Student: The target is a beta-lactamase hydrolase domain-containing protein from Nevskiales.

Target sequence: MLQSLELPNEMRVSDTMLSAGQPDGMQFRQAADAGVQHVINLRPLQEQGEDESSLVEELGMRYHHLPIAGPQDLNADTVRMLDGLLSEIGSAPTVFHCASGNRVGAMLALRAAWHQGMDSDAALALGRQSGLTKMEPLVREILDSTPPAA

Starting minibinder: SEEEARREAVRRRRRRLEEYRRLAEEEPSSEAAAADNLFVALFFLRQLRRLRGEEARELFRFAKEYFRKHQANFPPEVRELFR

Modelled complex:
């Protein structure tokens, strides 16, 4: 079981996954020391201004970058890429972050609806457990206007 | 009835507009809050393409006022949307 790392806005997604806002360098080191093997970052490079991948990889973790810059990036293709990535990671200990955790929760809610068969209310509840707060009305609007893919 | 469904859709959109207006008027307390507010502002702008009539004009006024108050926090591509 991956222990709490006291990351910004940290939420427990599962026994092996924490969602969060932006960790700093010491927090990434603490994550590596705790046995985290994967970092998924949704922040585009122009939003961060730093090369997070070099730090994460130097600490022995695998870095996965799936930039979500605006609402147009909350779509079937990006959610499918996330779903595939999470299937490959399996139960390996993972930190899944953006700036505040909101985009993490949004992507997990959309994945729950579009790939795990959850109805909108259940998907949004999963999103809230995973960092979705201010962006929940946006995700609900997307779910209301986009039927699940077959 | 169709009339009741239409009235409920209008009320739901009005509540959403009020919520987004409130978020647009919030002073961001951190870089993370500013990023969230930007994401929400972009969502407001995207909704303008889908709205007609008074709702579109009302949402555009909210988005324009939010941008005027916080424009230093936005990258150039967002600033172009309000020119």
């Amino acid at each position: 079981m991956l222990q709490s790392l006291e990351l910004p806005n940290e939420m427990r997604v599962s026994d092996t996954m924490l969602s969060a806002g932006q960790p700093d360098g010491m927090q990434f080191r603490q994550a590596a020391d705790a046995g985290v093997q994967h970092v998924i970052n949704l922040r585009p490079l122009q939003e961060q201004g730093e090369d997070e991948s070099s730090l994460v990889e130097e600490l022995g973790m695998r870095y996965h970058h799936l930039p979500i810059a605006g609402p147009q990036d909350l779509n079937a293709d990006t959610v499918r890429m996330l779903d595939g990535l999470l299937s490959e990671i399996g139960s390996a200990p993972t930190v899944f972050h953006c700036a505040s955790g909101n985009r993490v929760g949004a992507m997990l809610a959309l994945r729950a609806a579009w790939h795990q068969g959850m109805d909108s209310d259940a998907a949004l509840a999963l999103g809230r457990q995973s960092g979705l707060t201010k962006m929940e009305p946006l995700v609900r609007e997307i779910l209301d206007s986009t039927p699940p893919a077959a | 009835s169709e009339e009741e469904a239409r009235r409920e859709a209008v009320r739901r959109r009005r509540r959403r507009l009020e919520e987004y207006r409130r978020l647009a008027e919030e002073e961001p307390s951190s870089e993370a809050a500013a990023a969230d507010n930007l994401f929400v502002a972009l969502f407001f702008l995207r909704q303008l393409r889908r709205l007609r009539g008074e709702e579109a004009r009302e949402l555009f006024r909210f988005a324009k006022e939010y941008f005027r108050k916080h424009q230093a926090n936005f990258p150039p591509e967002v600033r172009e949307l309000f020119r």

Tutor: All structures and binding effects here are computed predictions, with no experimental measurements behind them.

Student: What does Y66F do? The binder's Tyr66, in helix 3, has no steady contact with the target.

Tutor: It is predicted to strengthen binding, so this mutant becomes the template, the design that further substitutions build on. Phe66 makes no steady contact either, so any benefit of dropping the hydroxyl is probably indirect.

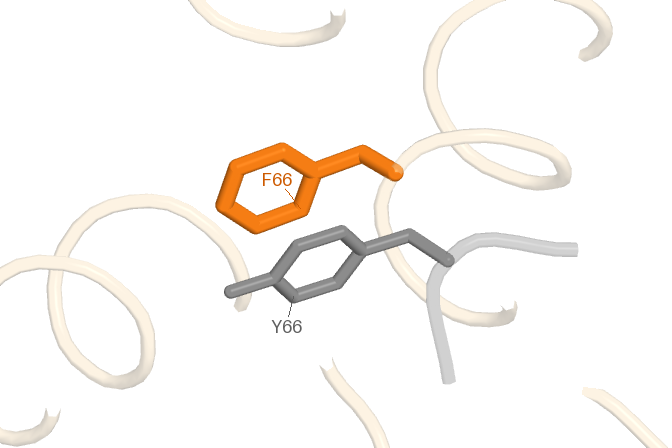
Y66F, with no target residue close enough to draw; close-ups show old side chains in gray, new ones in orange and target residues in blue. The close-ups each come from a single predicted structure, whose polar contacts are dashed; only those that persist from model to model count as bonds in the text.

Student: What about E19M with F43E? Glu19, in binder helix 1, touches target Pro137 and forms a salt bridge with Arg140. Phe43, in helix 2, lies against target Pro71, Leu138 and Glu141.

Tutor: The pair is predicted to be harmful and is dropped. Met19 keeps its neighbors but loses the salt bridge, while Glu43 brings negative charge near target Glu141. Either could be responsible.

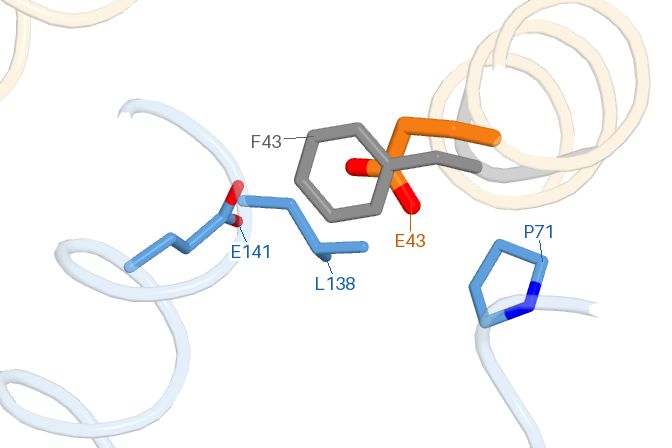
F43E with target Pro71, Leu138 and Glu141.

Student: And E19D with E27F? The binder's Glu27 sits in a loop, without a lasting target contact.

Tutor: These are predicted to be helpful, and both join the template. Asp19 preserves the salt bridge to target Arg140, and Phe27 rests against target Lys134. The ring may suit that lysine's hydrocarbon stem, though neither substitution can be credited alone.

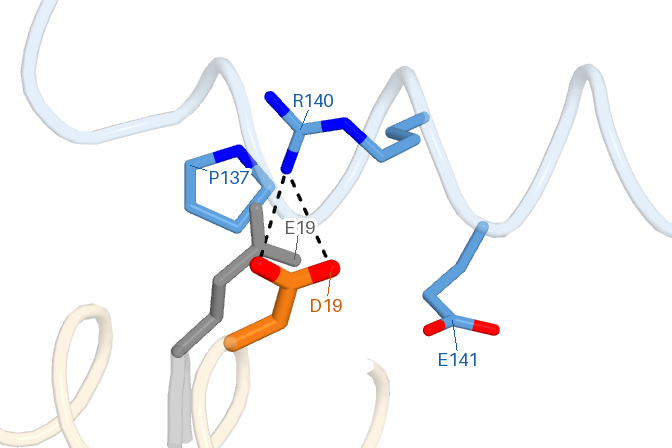
E19D with target Pro137, Arg140 and Glu141.

Student: How do A32M and L42F fare? In helix 2, Ala32 touches target Ala99 and Ser100, and Leu42 touches target Pro71.

Tutor: They are predicted to weaken binding, so the template stays. Met32 holds only target Ser100, and Phe42 still meets target Pro71. The added bulk finds no new steady partners and may fit less well.

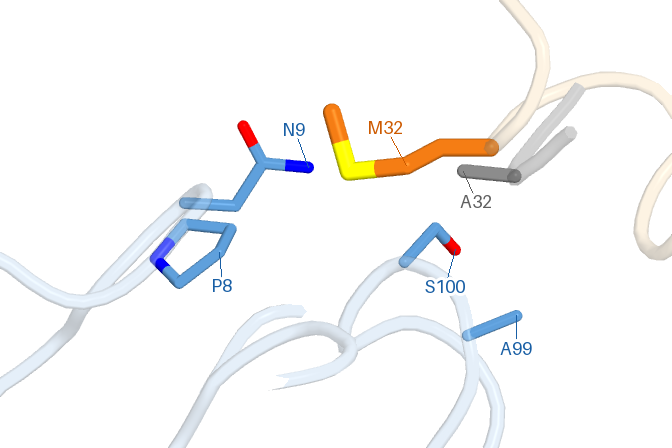
A32M with target Pro8, Asn9, Ala99 and Ser100.

Student: What if F43V alone replaces the ring lying against target Pro71, Leu138 and Glu141?

Tutor: That is predicted to be very harmful, and Phe43 is kept. Valine still touches target Pro71 and Leu138 but no longer reaches Glu141. It is probably too small to cover this surface.

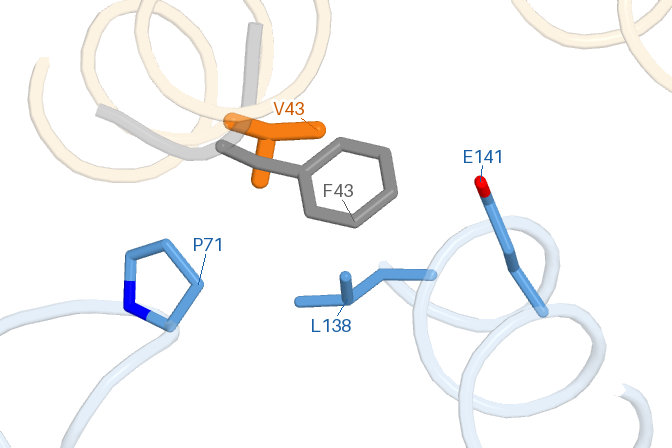
F43V with target Pro71, Leu138 and Glu141.

Student: What about F39M with R46M, both in helix 2? Phe39 contacts target Ile68, Ala69, Gly70, Pro71, Leu74, Arg103, Met135 and Leu138. Binder Arg46 hydrogen-bonds to the backbone of target Pro71.

Tutor: Together they are predicted to strengthen binding, and both are carried forward. Met39 keeps target Gly70, Pro71, Leu74, Arg103 and Met135, while binder Met46 trades the hydrogen bond for packing against target Pro71. Flexible nonpolar chains may settle more easily here, but their separate contributions are unknown.

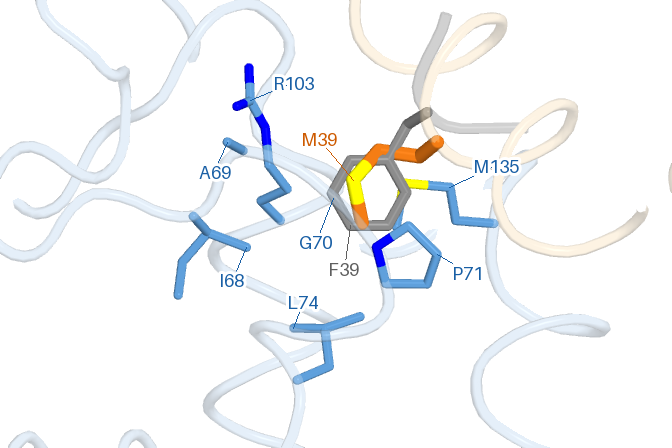
F39M with target Ile68, Ala69, Gly70, Pro71, Leu74, Arg103 and Met135.

Student: And M39W with F43M? Met39 occupies that site, and Phe43 still covers target Pro71, Leu138 and Glu141.

Tutor: This mutant is predicted to weaken binding greatly and is set aside. It cannot be placed reliably on the target, so there are no contacts to interpret. Tryptophan may be too large, and losing the Phe43 ring may also matter.

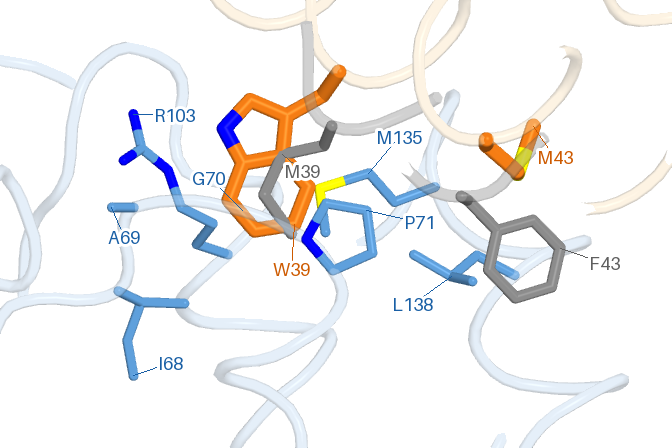
M39W and F43M with target Ile68, Ala69, Gly70, Pro71, Arg103, Met135 and Leu138.

Student: Val40, in binder helix 2, only grazes target Leu138. What does V40I do?

Tutor: It is predicted to be helpful and enters the template. Ile40 reaches target Lys134, so the extra carbon plausibly extends nonpolar packing around the lysine that binder Phe27 also touches.

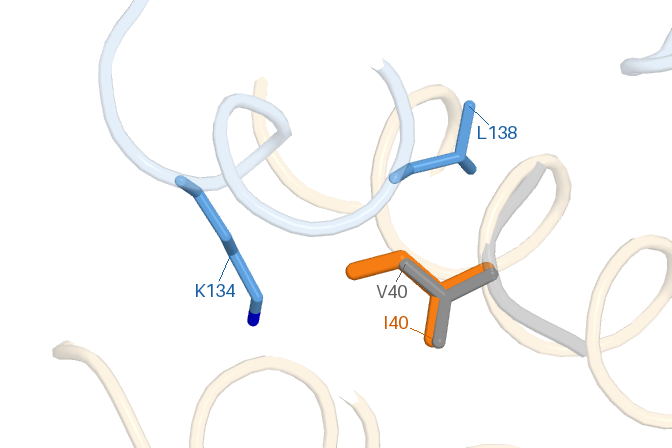
V40I with target Lys134 and Leu138.

Student: What about F44M with Q47L? Neither helix 2 residue has a steady target contact in this template.

Tutor: Binding is predicted to weaken, and neither is kept. Met44 stays off the target, while Leu47 meets target Glu141. A nonpolar group beside that carboxylate may be unfavorable, though Met44 could contribute.

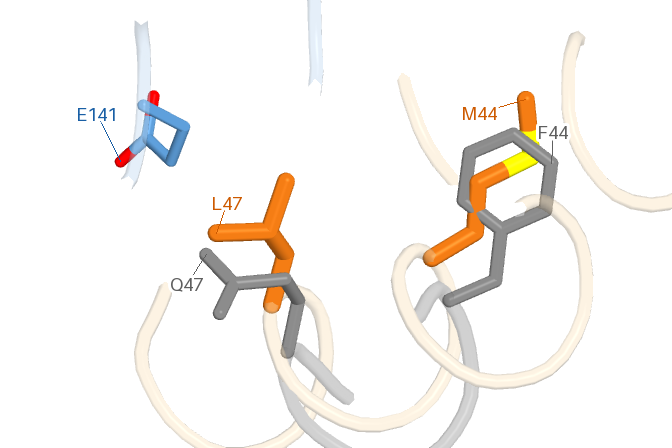
Q47L and F44M with target Glu141.

Student: And Q47L with L38A? Leu38, also in helix 2, has no regular target partner.

Tutor: The pair is predicted to be very harmful, leaving the template unchanged. Leu47 again meets target Glu141, and Ala38 gains no target contact. Alanine might loosen the binder's own packing, but this mutant cannot establish that.

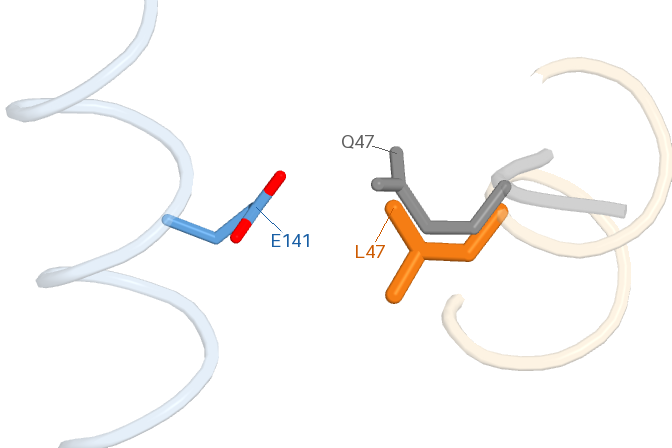
Q47L with target Glu141.

Student: How about E25P with A32S? The binder's loop residue Glu25 just brushes target Lys134, and Ala32 sits against target Ala99 and Ser100.

Tutor: They are predicted to weaken binding sharply and are discarded. Neither new residue holds a target contact. Proline may reshape the loop, or serine's hydroxyl may suit the small contact patch poorly.

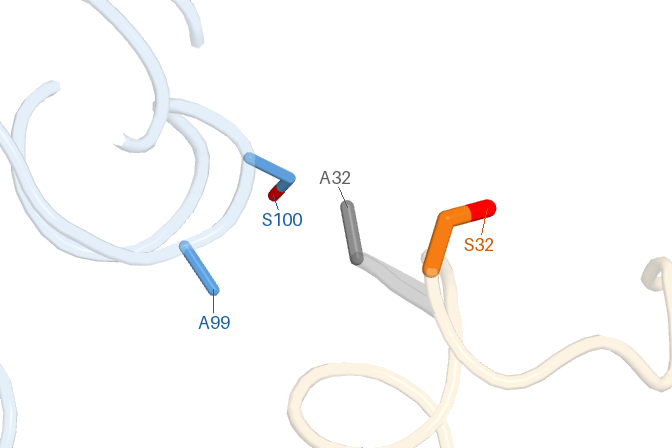
A32S with target Ala99 and Ser100.

Student: What happens with Q47L plus E65L? Like Gln47, the binder's Glu65 in helix 3 lacks a steady target contact.

Tutor: The combination is predicted to be harmful, so the template stands. Leu47 lies against target Glu141, possibly hindering its hydration, while Leu65 remains outside the interface.

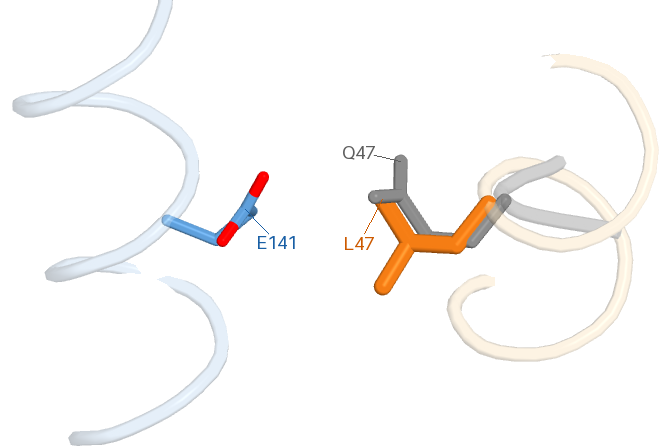
Q47L with target Glu141.

Student: And Q47L by itself, replacing just that uncommitted glutamine?

Tutor: Alone, it is predicted to weaken binding greatly, and Gln47 stays. Leucine touches target Glu141, while binder Arg16 and Asp19 stop packing against it. This supports the inference that a nonpolar side chain at 47 is a poor neighbor for the acid.

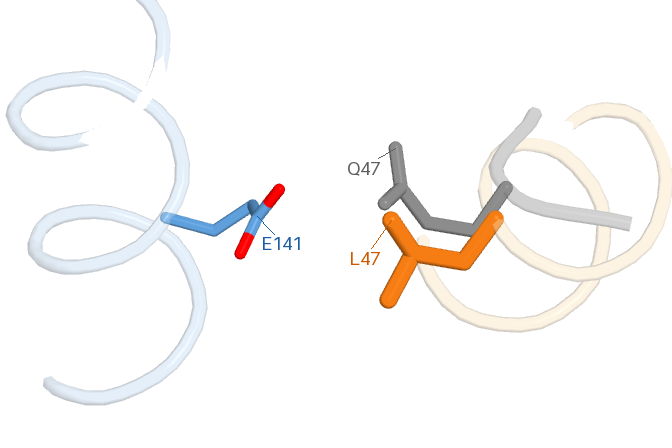
Q47L with target Glu141.

Student: What about Q47L with F60R? Phe60, in binder helix 3, has no lasting target contact.

Tutor: These are predicted to be harmful and are not adopted. The binder shifts, leaving Leu47 only skimming target Glu141, which now pairs with binder Arg13. Arg60 stays off the target, but a charge in place of a ring may disturb the binder's fold.

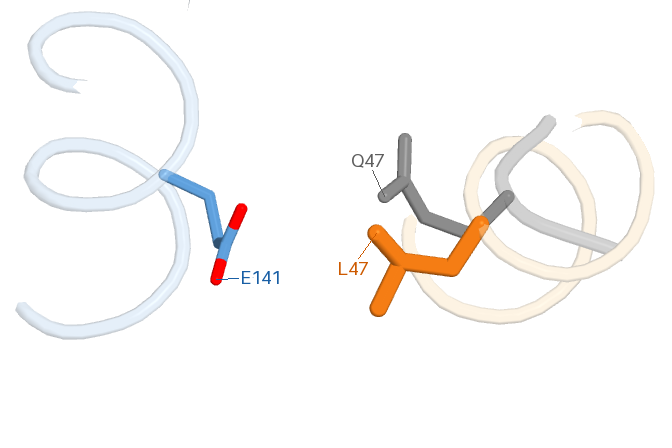
Q47L with target Glu141.

Student: And E65L alone, at that position outside the interface?

Tutor: It is predicted to be very harmful, so Glu65 remains. Leu65 gains no target partner, and the contacts offer no clear explanation. E65L and Q47L each fare worse alone than together, so their effects do not simply add.

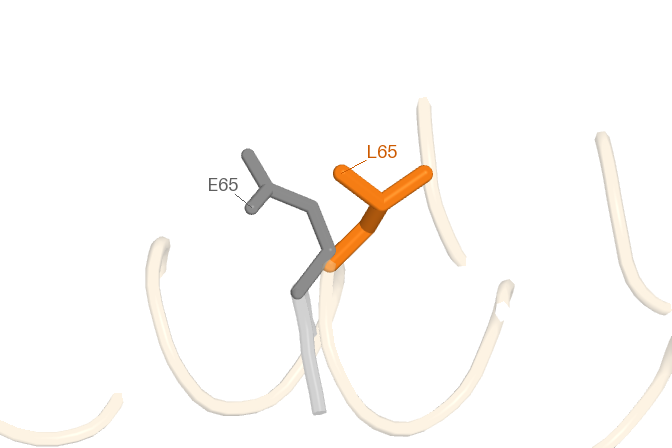
E65L, with no target residue close enough to draw.

Student: What do R16T and D36R do? Arg16, in helix 1, touches target Glu141. Asp36, in helix 2, hydrogen-bonds to target Ser100 and Asn102 and touches Met135.

Tutor: They are predicted to weaken binding severely, and both are dropped. No dependable binding arrangement emerges. A long, positive arginine probably cannot reproduce the aspartate's hydrogen bonds, although losing Arg16 could also contribute.

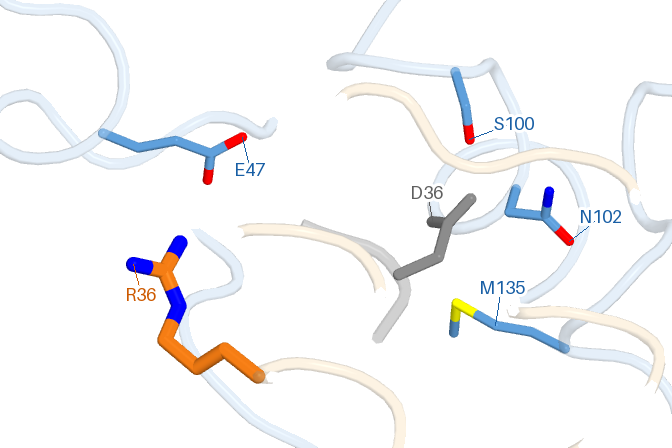
D36R, laid onto the template's pose, with target Glu47, Ser100, Asn102 and Met135.

Student: How about A33T with Q47L? Neither Ala33, in binder helix 2, nor Gln47 steadily touches the target.

Tutor: This pair is predicted to be harmful, and the template holds. Thr33 reaches target Ala99 and Ser100, while Leu47 again meets target Glu141. The leucine could account for the loss, leaving threonine's own effect uncertain.

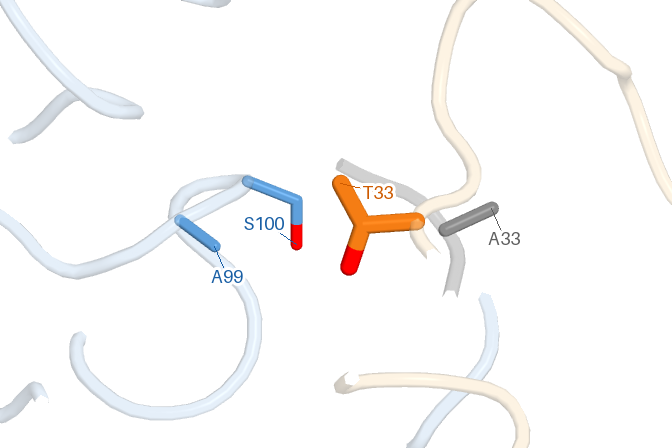
A33T with target Ala99 and Ser100.

Student: And M39I? Met39 contacts target Gly70, Pro71, Leu74, Arg103 and Met135.

Tutor: It is predicted to be harmless but no real gain, so Met39 stays. Isoleucine keeps target Gly70, Arg103 and Met135, and binder Ala35 now touches target Glu47. The site seems to tolerate another medium-sized nonpolar chain.

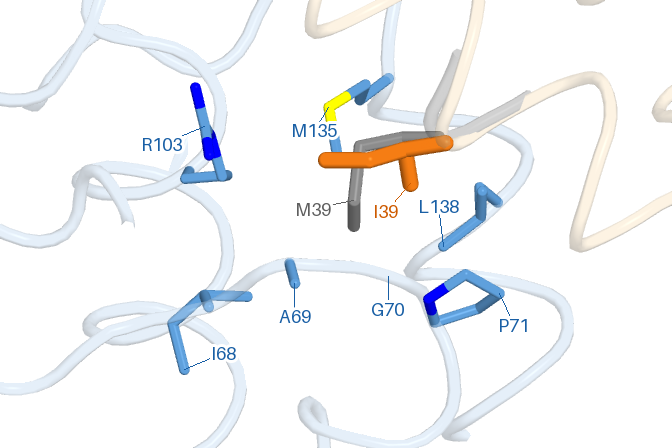
M39I with target Ile68, Ala69, Gly70, Pro71, Arg103, Met135 and Leu138.

Student: Which design comes out best overall?

Tutor: The template carrying Y66F, E19D, E27F, F39M, R46M and V40I. It is predicted to bind far better than the starting design, with a confidently modelled interface.

Final sequence: SEEEARREAVRRRRRRLEDYRRLAEEFPSSEAAAADNLMIALFFLMQLRRLRGEEARELFRFAKEFFRKHQANFPPEVRELFR

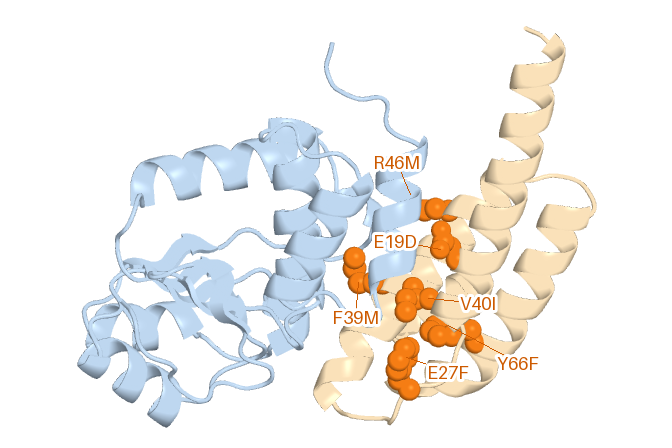
The whole final complex, with the target pale blue, the binder pale orange and side chains that differ from the start as orange spheres.

Student: So what does this target want from a binder?

Tutor: The predictions favor a largely nonpolar face on helix 2. That means methionine or isoleucine at 39 against target Gly70, Arg103 and Met135, and phenylalanine at 43 across target Pro71, Leu138 and Glu141. Binder Leu42 and Met46 also cover target Pro71, while Ile40 and the loop's Phe27 meet target Lys134.

The favored design keeps polar anchors too: Asp36 for target Ser100 and Asn102, an acid at 19 for target Arg140, and Arg15 for target Asp144. It retains a small alanine at 32 and, away from the interface, has Glu65 and Phe66.

The predictions argue against valine at 43 and leucine at 47 or 65. Tryptophan at 39, glutamate at 43, arginine at 36 and methionine or serine at 32 also look risky, though that evidence comes only from paired substitutions.